Client: The target is an AsnC family transcriptional regulator from Natrialbaceae: MSNTSTQVRKLDALDLEILAVLTNNPLWKQKLYETLGKKSIQTIGRRVNDLQDGDLLASCILSPNSLNRDLVIGYKTTDRGRTALEQHHICQAAGCGKIVVDGEDHVHEFTTAADYFDTDTTD

The starting minibinder is: PRLLAAMVAYEDERGPGARIMRRFLQMAEDQEIPFTDRALRRHFRRFARENADSPEMREALRRLRRYL

In silico complex, binder last:
């Protein structure tokens, strides 16, 4: 039995991490993948697409300095995406990682997804 | 590149054709189509023909007509 996911707009830990990273700085798909350091680039691309379908991400044009004149499609977290980061909370108990939305009752301490992914357990 | 900027701006408006515009831009990026007006115009016209029955496609074409 897999974990039942009824998260609003299919937001799991990976979705929230993507939104948090792209809130700080718009990135193109390859750089986002490198920044996350997990999953395949195909998985990241699919999640970006799903998040755009939900209006949580938007496309933008980037010109990475290292490539100079190359233009790429970048992604940035929208106002709705920032709201989702504030409305989702992640349990801080070791090994739990449960995600809840505003108004749900829980016995563990939680932090917003924005805070969780800002300085969280990279190891 | 005025066409790319117009496409991204239209996508950001979240109008009736925003979703299909995003599909085009993602396909163009995945296929490494150069983001020049010439290459984008050529490939967008092909994409539009392949999606000619889509009301979203017709709206996107209407909004981008002056760039094509």

Consultant: Every structure and binding outcome here is computed rather than measured.

Client: Does A5R outperform the starting sequence in binding the target?

Consultant: No, predicted performance is on par, so it is not kept. In the binder's first helix, A5 only grazes target I61, while arginine rests against it. Elsewhere, binder D30 loses its salt bridge to target K29.

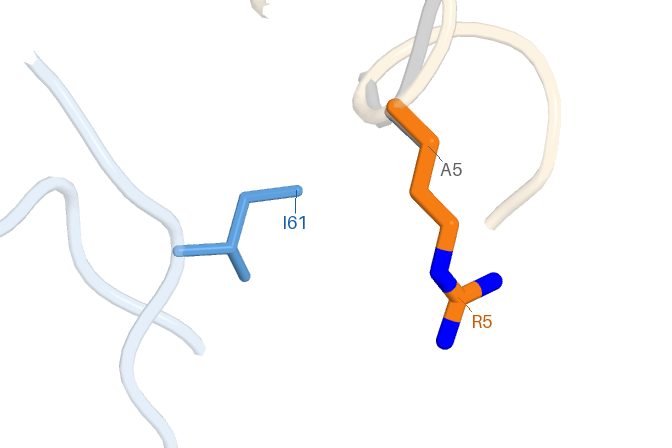
A5R beside target I61, with the old side chain gray, the new one orange and target residues blue. In every panel, a dashed line is a polar contact in that particular model; the text counts only contacts that most of the models share.

Client: Does F35L compromise recognition of the target?

Consultant: No, predicted recognition improves, and this becomes the parent sequence. In a binder loop, F35 lies against target L71, V72 and I73. Leucine keeps only V72, while binder L25 picks up I73. The smaller side chain may let its neighbors settle better.

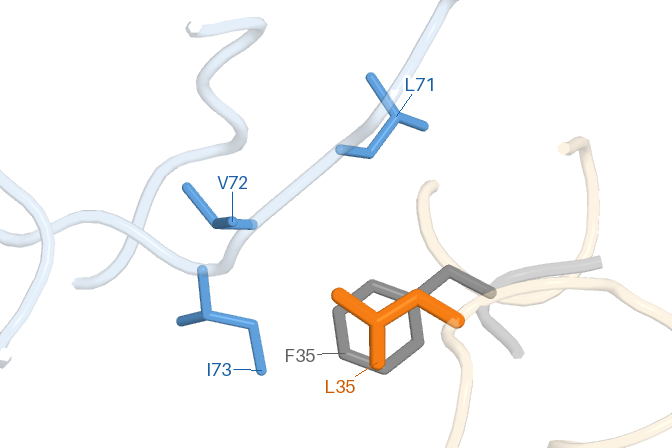
F35L with target L71, V72 and I73.

Client: Is D12N an upgrade?

Consultant: Yes, a large predicted upgrade, and it is carried forward. D12, in the first helix, has no steady target contact. Asparagine nestles against target strand residues A58 and S59 and hydrogen bonds to the S59 backbone. Its neutral amide can donate a hydrogen bond and is easier to bury than a carboxylate, which probably explains the gain.

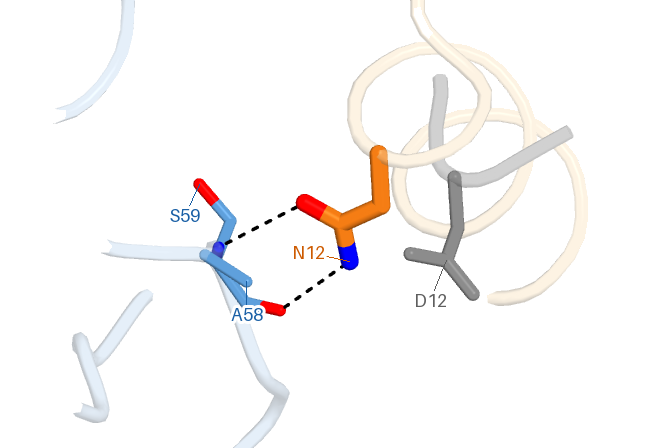
D12N with target A58 and S59.

Client: Does L4F/V8Q/E11D/R14F outperform the parent sequence?

Consultant: No, it is predicted to underperform badly. In the first helix, F4 reaches beyond target I61 to L71 and I73, Q8 adds a hydrogen bond to S59, and D11 keeps the bonds to Q52 and S59. In the following loop, F14 still touches target D55 but loses arginine's bond to the Q52 backbone. Binder N12 also slips off A58. No single mutation can be blamed from this design.

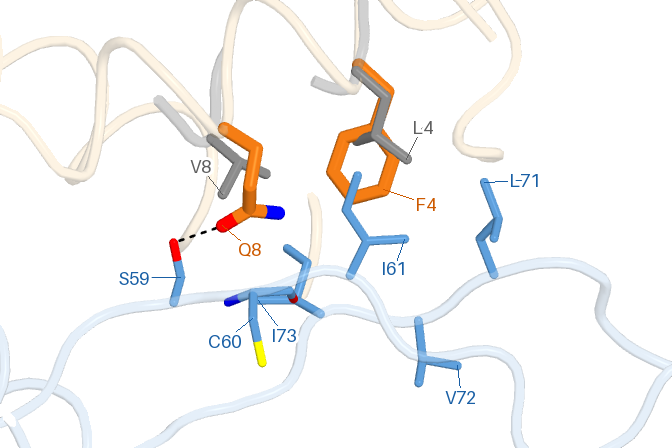
V8Q and L4F with target S59, C60, I61, L71, V72 and I73.

Client: Does R22N compromise recognition?

Consultant: Yes, severely, according to the prediction. From the second helix, R22 forms a salt bridge with target D53, leans on Q52 and hydrogen bonds to the N49 backbone. Asparagine offers just a hydrogen bond to Q52. This acidic spot seems to need arginine's reach and positive charge.

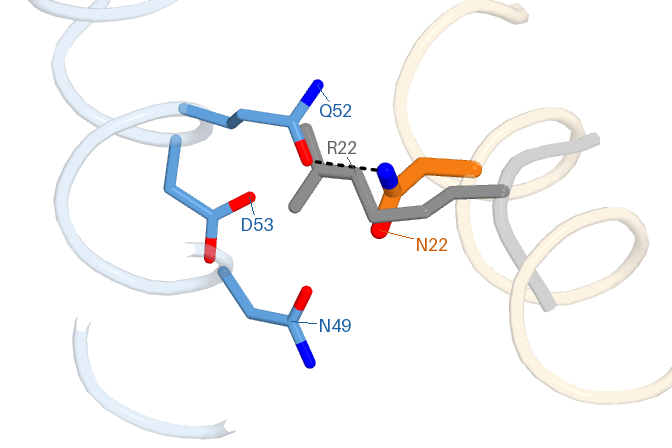
R22N with target N49, Q52 and D53.

Client: Is A5R/R14P/L35F/L61A an upgrade?

Consultant: No, more of a predicted sidegrade, so the parent sequence stays. R5 gains contact with target I61, P14 gives up Q52 and D55, and F35 covers L71, V72 and I73, as leucine also does in the current parent. Binder position 61, in the fourth helix, has no steady target contact either way. Gains and losses may be cancelling.

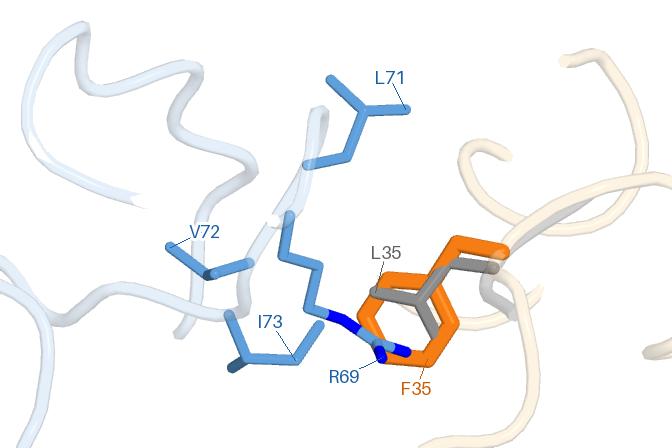
L35F with target R69, L71, V72 and I73.

Client: Does L4M outperform the parent sequence?

Consultant: No, its predicted binding is far weaker. L4 sits against target I61, and methionine extends to L71 and I73 as well, while binder N12 loses A58. Touching more of this hydrophobic patch is not enough; leucine's compact, branched shape may seat the helix better.

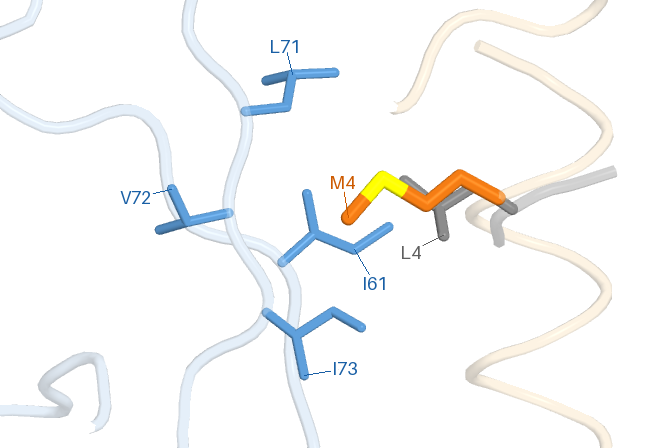
L4M with target I61, L71, V72 and I73.

Client: Does Q26N compromise recognition?

Consultant: No, predicted recognition is about the same, and the parent sequence is unchanged. Both amides hydrogen bond from the second helix to target N49, so the shorter one apparently does the same job.

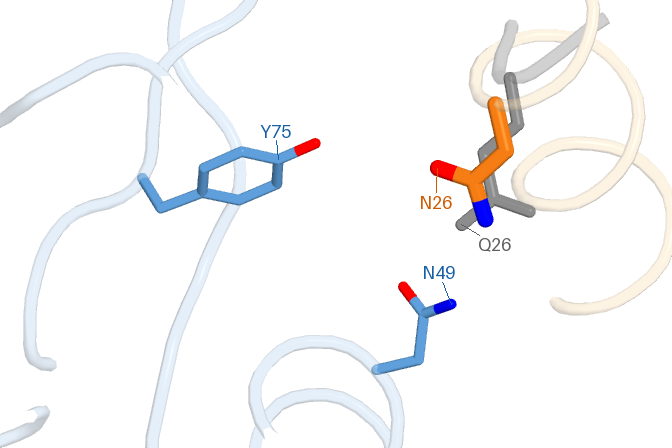
Q26N with target N49 and Y75.

Client: Is L3M/E11A/Q26N/E32G an upgrade?

Consultant: Yes, a predicted upgrade, and all four mutations enter the parent sequence. Position 3 in the first helix and 32 in a loop have no steady target contact before or after. A11 gives up glutamate's hydrogen bonds to target Q52 and S59 and merely brushes Q52, while N26 keeps the bond to N49. Binder L4 gains target L71 and V8 gains C60, although R14 now lies near the like-charged target R80. Closer hydrophobic contact may help, but no one mutation can take the credit.

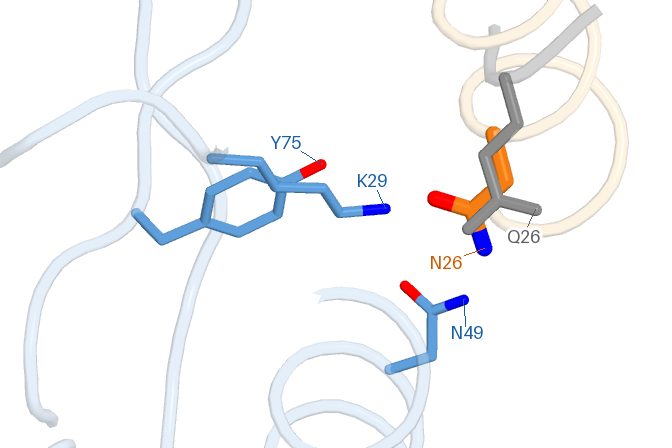
Q26N with target K29, N49 and Y75.

Client: Does L4K outperform the parent sequence?

Consultant: No, it is predicted to fall far short. Lysine still lies against target I61 and L71, but brings a charge to a hydrophobic patch, which is probably costly. Binder P1 also loses L71, and binder E29 loses its bonds to target K29 and Y75.

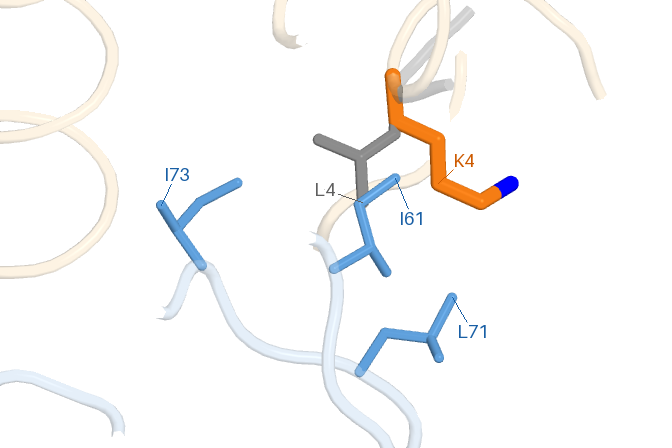
L4K with target I61, L71 and I73.

Client: Does L4F on its own compromise recognition?

Consultant: Yes, predicted recognition drops sharply. The ring keeps target I61 and L71 and adds I73, so lost contacts don't explain the result. As with methionine, shape may be the problem. This mutation could also account for much of the loss with L4F/V8Q/E11D/R14F, though that had a different parent.

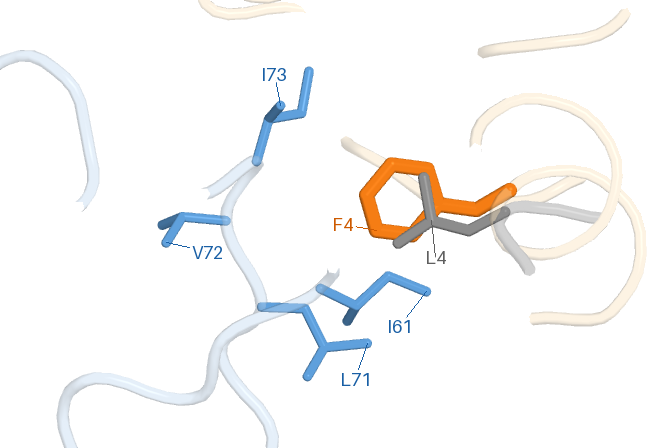
L4F with target I61, L71, V72 and I73.

Client: Is L4Q an upgrade?

Consultant: No, a large predicted downgrade. Glutamine holds target I61 but lets go of L71, as does binder P1, and binder V8 loses C60. A polar amide seems a poor match here. Taken together, the substitutions at position 4 suggest that both leucine's shape and its hydrophobicity matter.

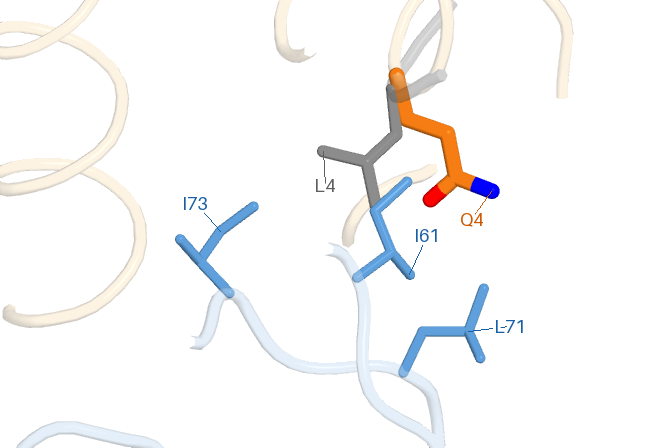
L4Q with target I61, L71 and I73.

Client: Does L35F outperform the parent sequence?

Consultant: No, it is predicted to underperform. Phenylalanine spreads from target V72 onto L71 and I73, but binder N26 loses its hydrogen bond to N49 and binder E29 its salt bridge to target K29. The bulkier ring may nudge the second helix. This agrees with the earlier gain from F35L, so the other mutations in A5R/R14P/L35F/L61A may have masked a cost.

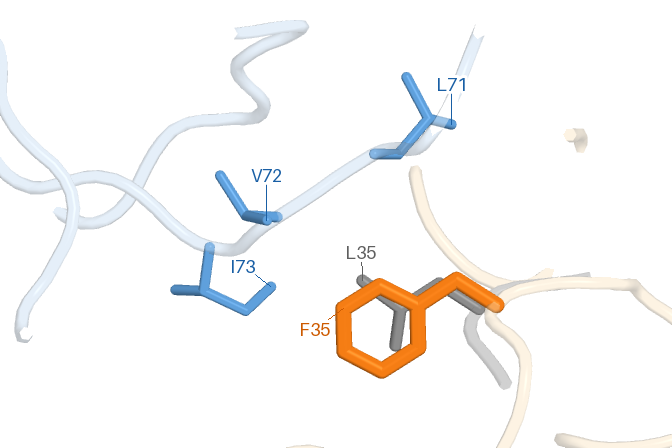
L35F with target L71, V72 and I73.

Client: Does E29Y compromise recognition?

Consultant: Yes, the predicted loss is large. In the second helix, binder E29 forms a salt bridge with target K29 and a hydrogen bond with Y75. Tyrosine lies against target W28 and K29 but makes neither bond, and binder N26 loses N49. Binder D30 pairs with K29 instead, which apparently cannot replace the glutamate.

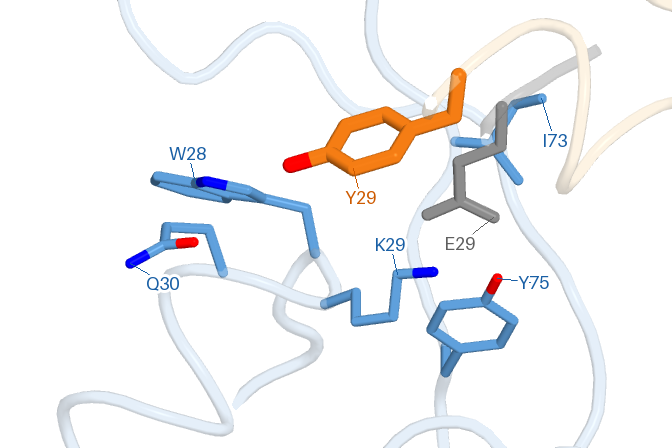
E29Y with target W28, K29, Q30, I73 and Y75.

Client: Is N12Y an upgrade?

Consultant: No, a steep predicted downgrade. N12 fits against target A58 and S59 and bonds to the S59 backbone. With tyrosine, the binder cannot be placed reliably, so its new contacts are unknown. The ring may simply be too large for that space.

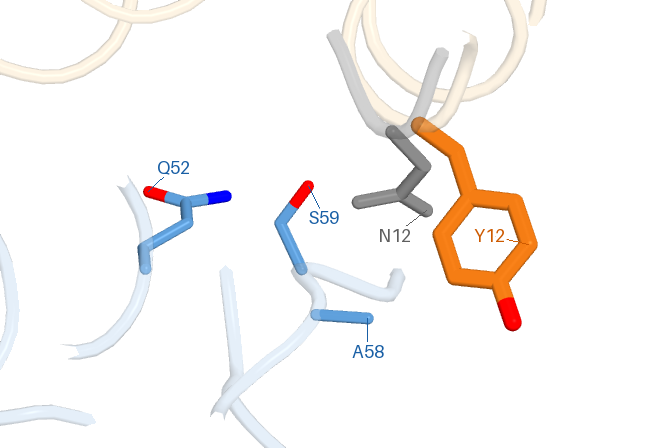
N12Y with target Q52, A58 and S59.

Client: Does L25A outperform the parent sequence?

Consultant: No, predicted binding is much weaker. L25, in the second helix, rests on target I73, which alanine scarcely reaches. The shorter side chain probably leaves a gap in the hydrophobic contact.

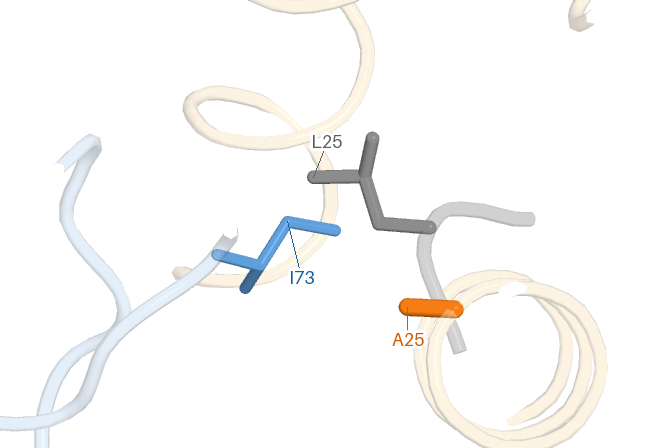
L25A with target I73.

Client: Which design comes out best overall?

Consultant: The one carrying L3M/E11A/D12N/Q26N/E32G/F35L, which is predicted to bind far better than the start, with a confidently modelled interface. Its sequence is: PRMLAAMVAYANERGPGARIMRRFLNMAEDQGIPLTDRALRRHFRRFARENADSPEMREALRRLRRYL

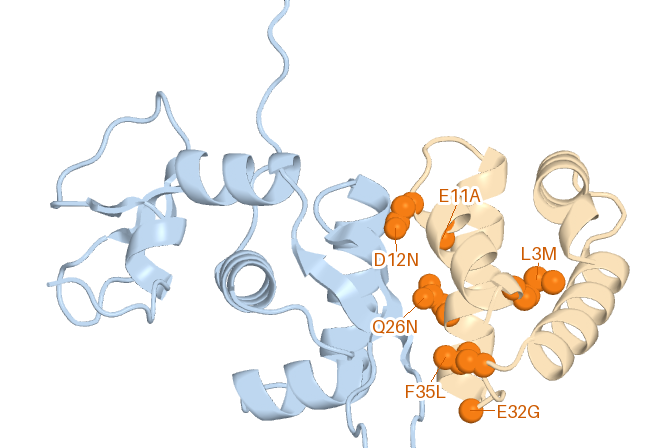
The final complex, with the target pale blue, the binder pale orange and side chains that differ from the start as orange spheres.

Client: What does this target want from a binder?

Consultant: The predictions favor well-fitted aliphatic side chains over the target's S59 to I61 and L71 to I73 stretches. That means binder L4 on I61 and L71, L25 on I73 and L35 on V72, with V8 along S59, C60 and I61, though V8 is never varied alone.

Around that patch, they favor specific polar partners: binder N12 for the target's S59 backbone, a long, positive R22 for D53, and an acidic E29 for target K29 and Y75. Either glutamine or asparagine at binder position 26 serves target N49, and the hydrogen bonds of binder E11 appear dispensable.

They disfavor methionine, phenylalanine, lysine or glutamine at position 4, aspartate or tyrosine at 12, asparagine at 22, alanine at 25, tyrosine at 29 and phenylalanine at 35. On this surface, predicted binding seems to depend more on how well a side chain fits than on how much it touches.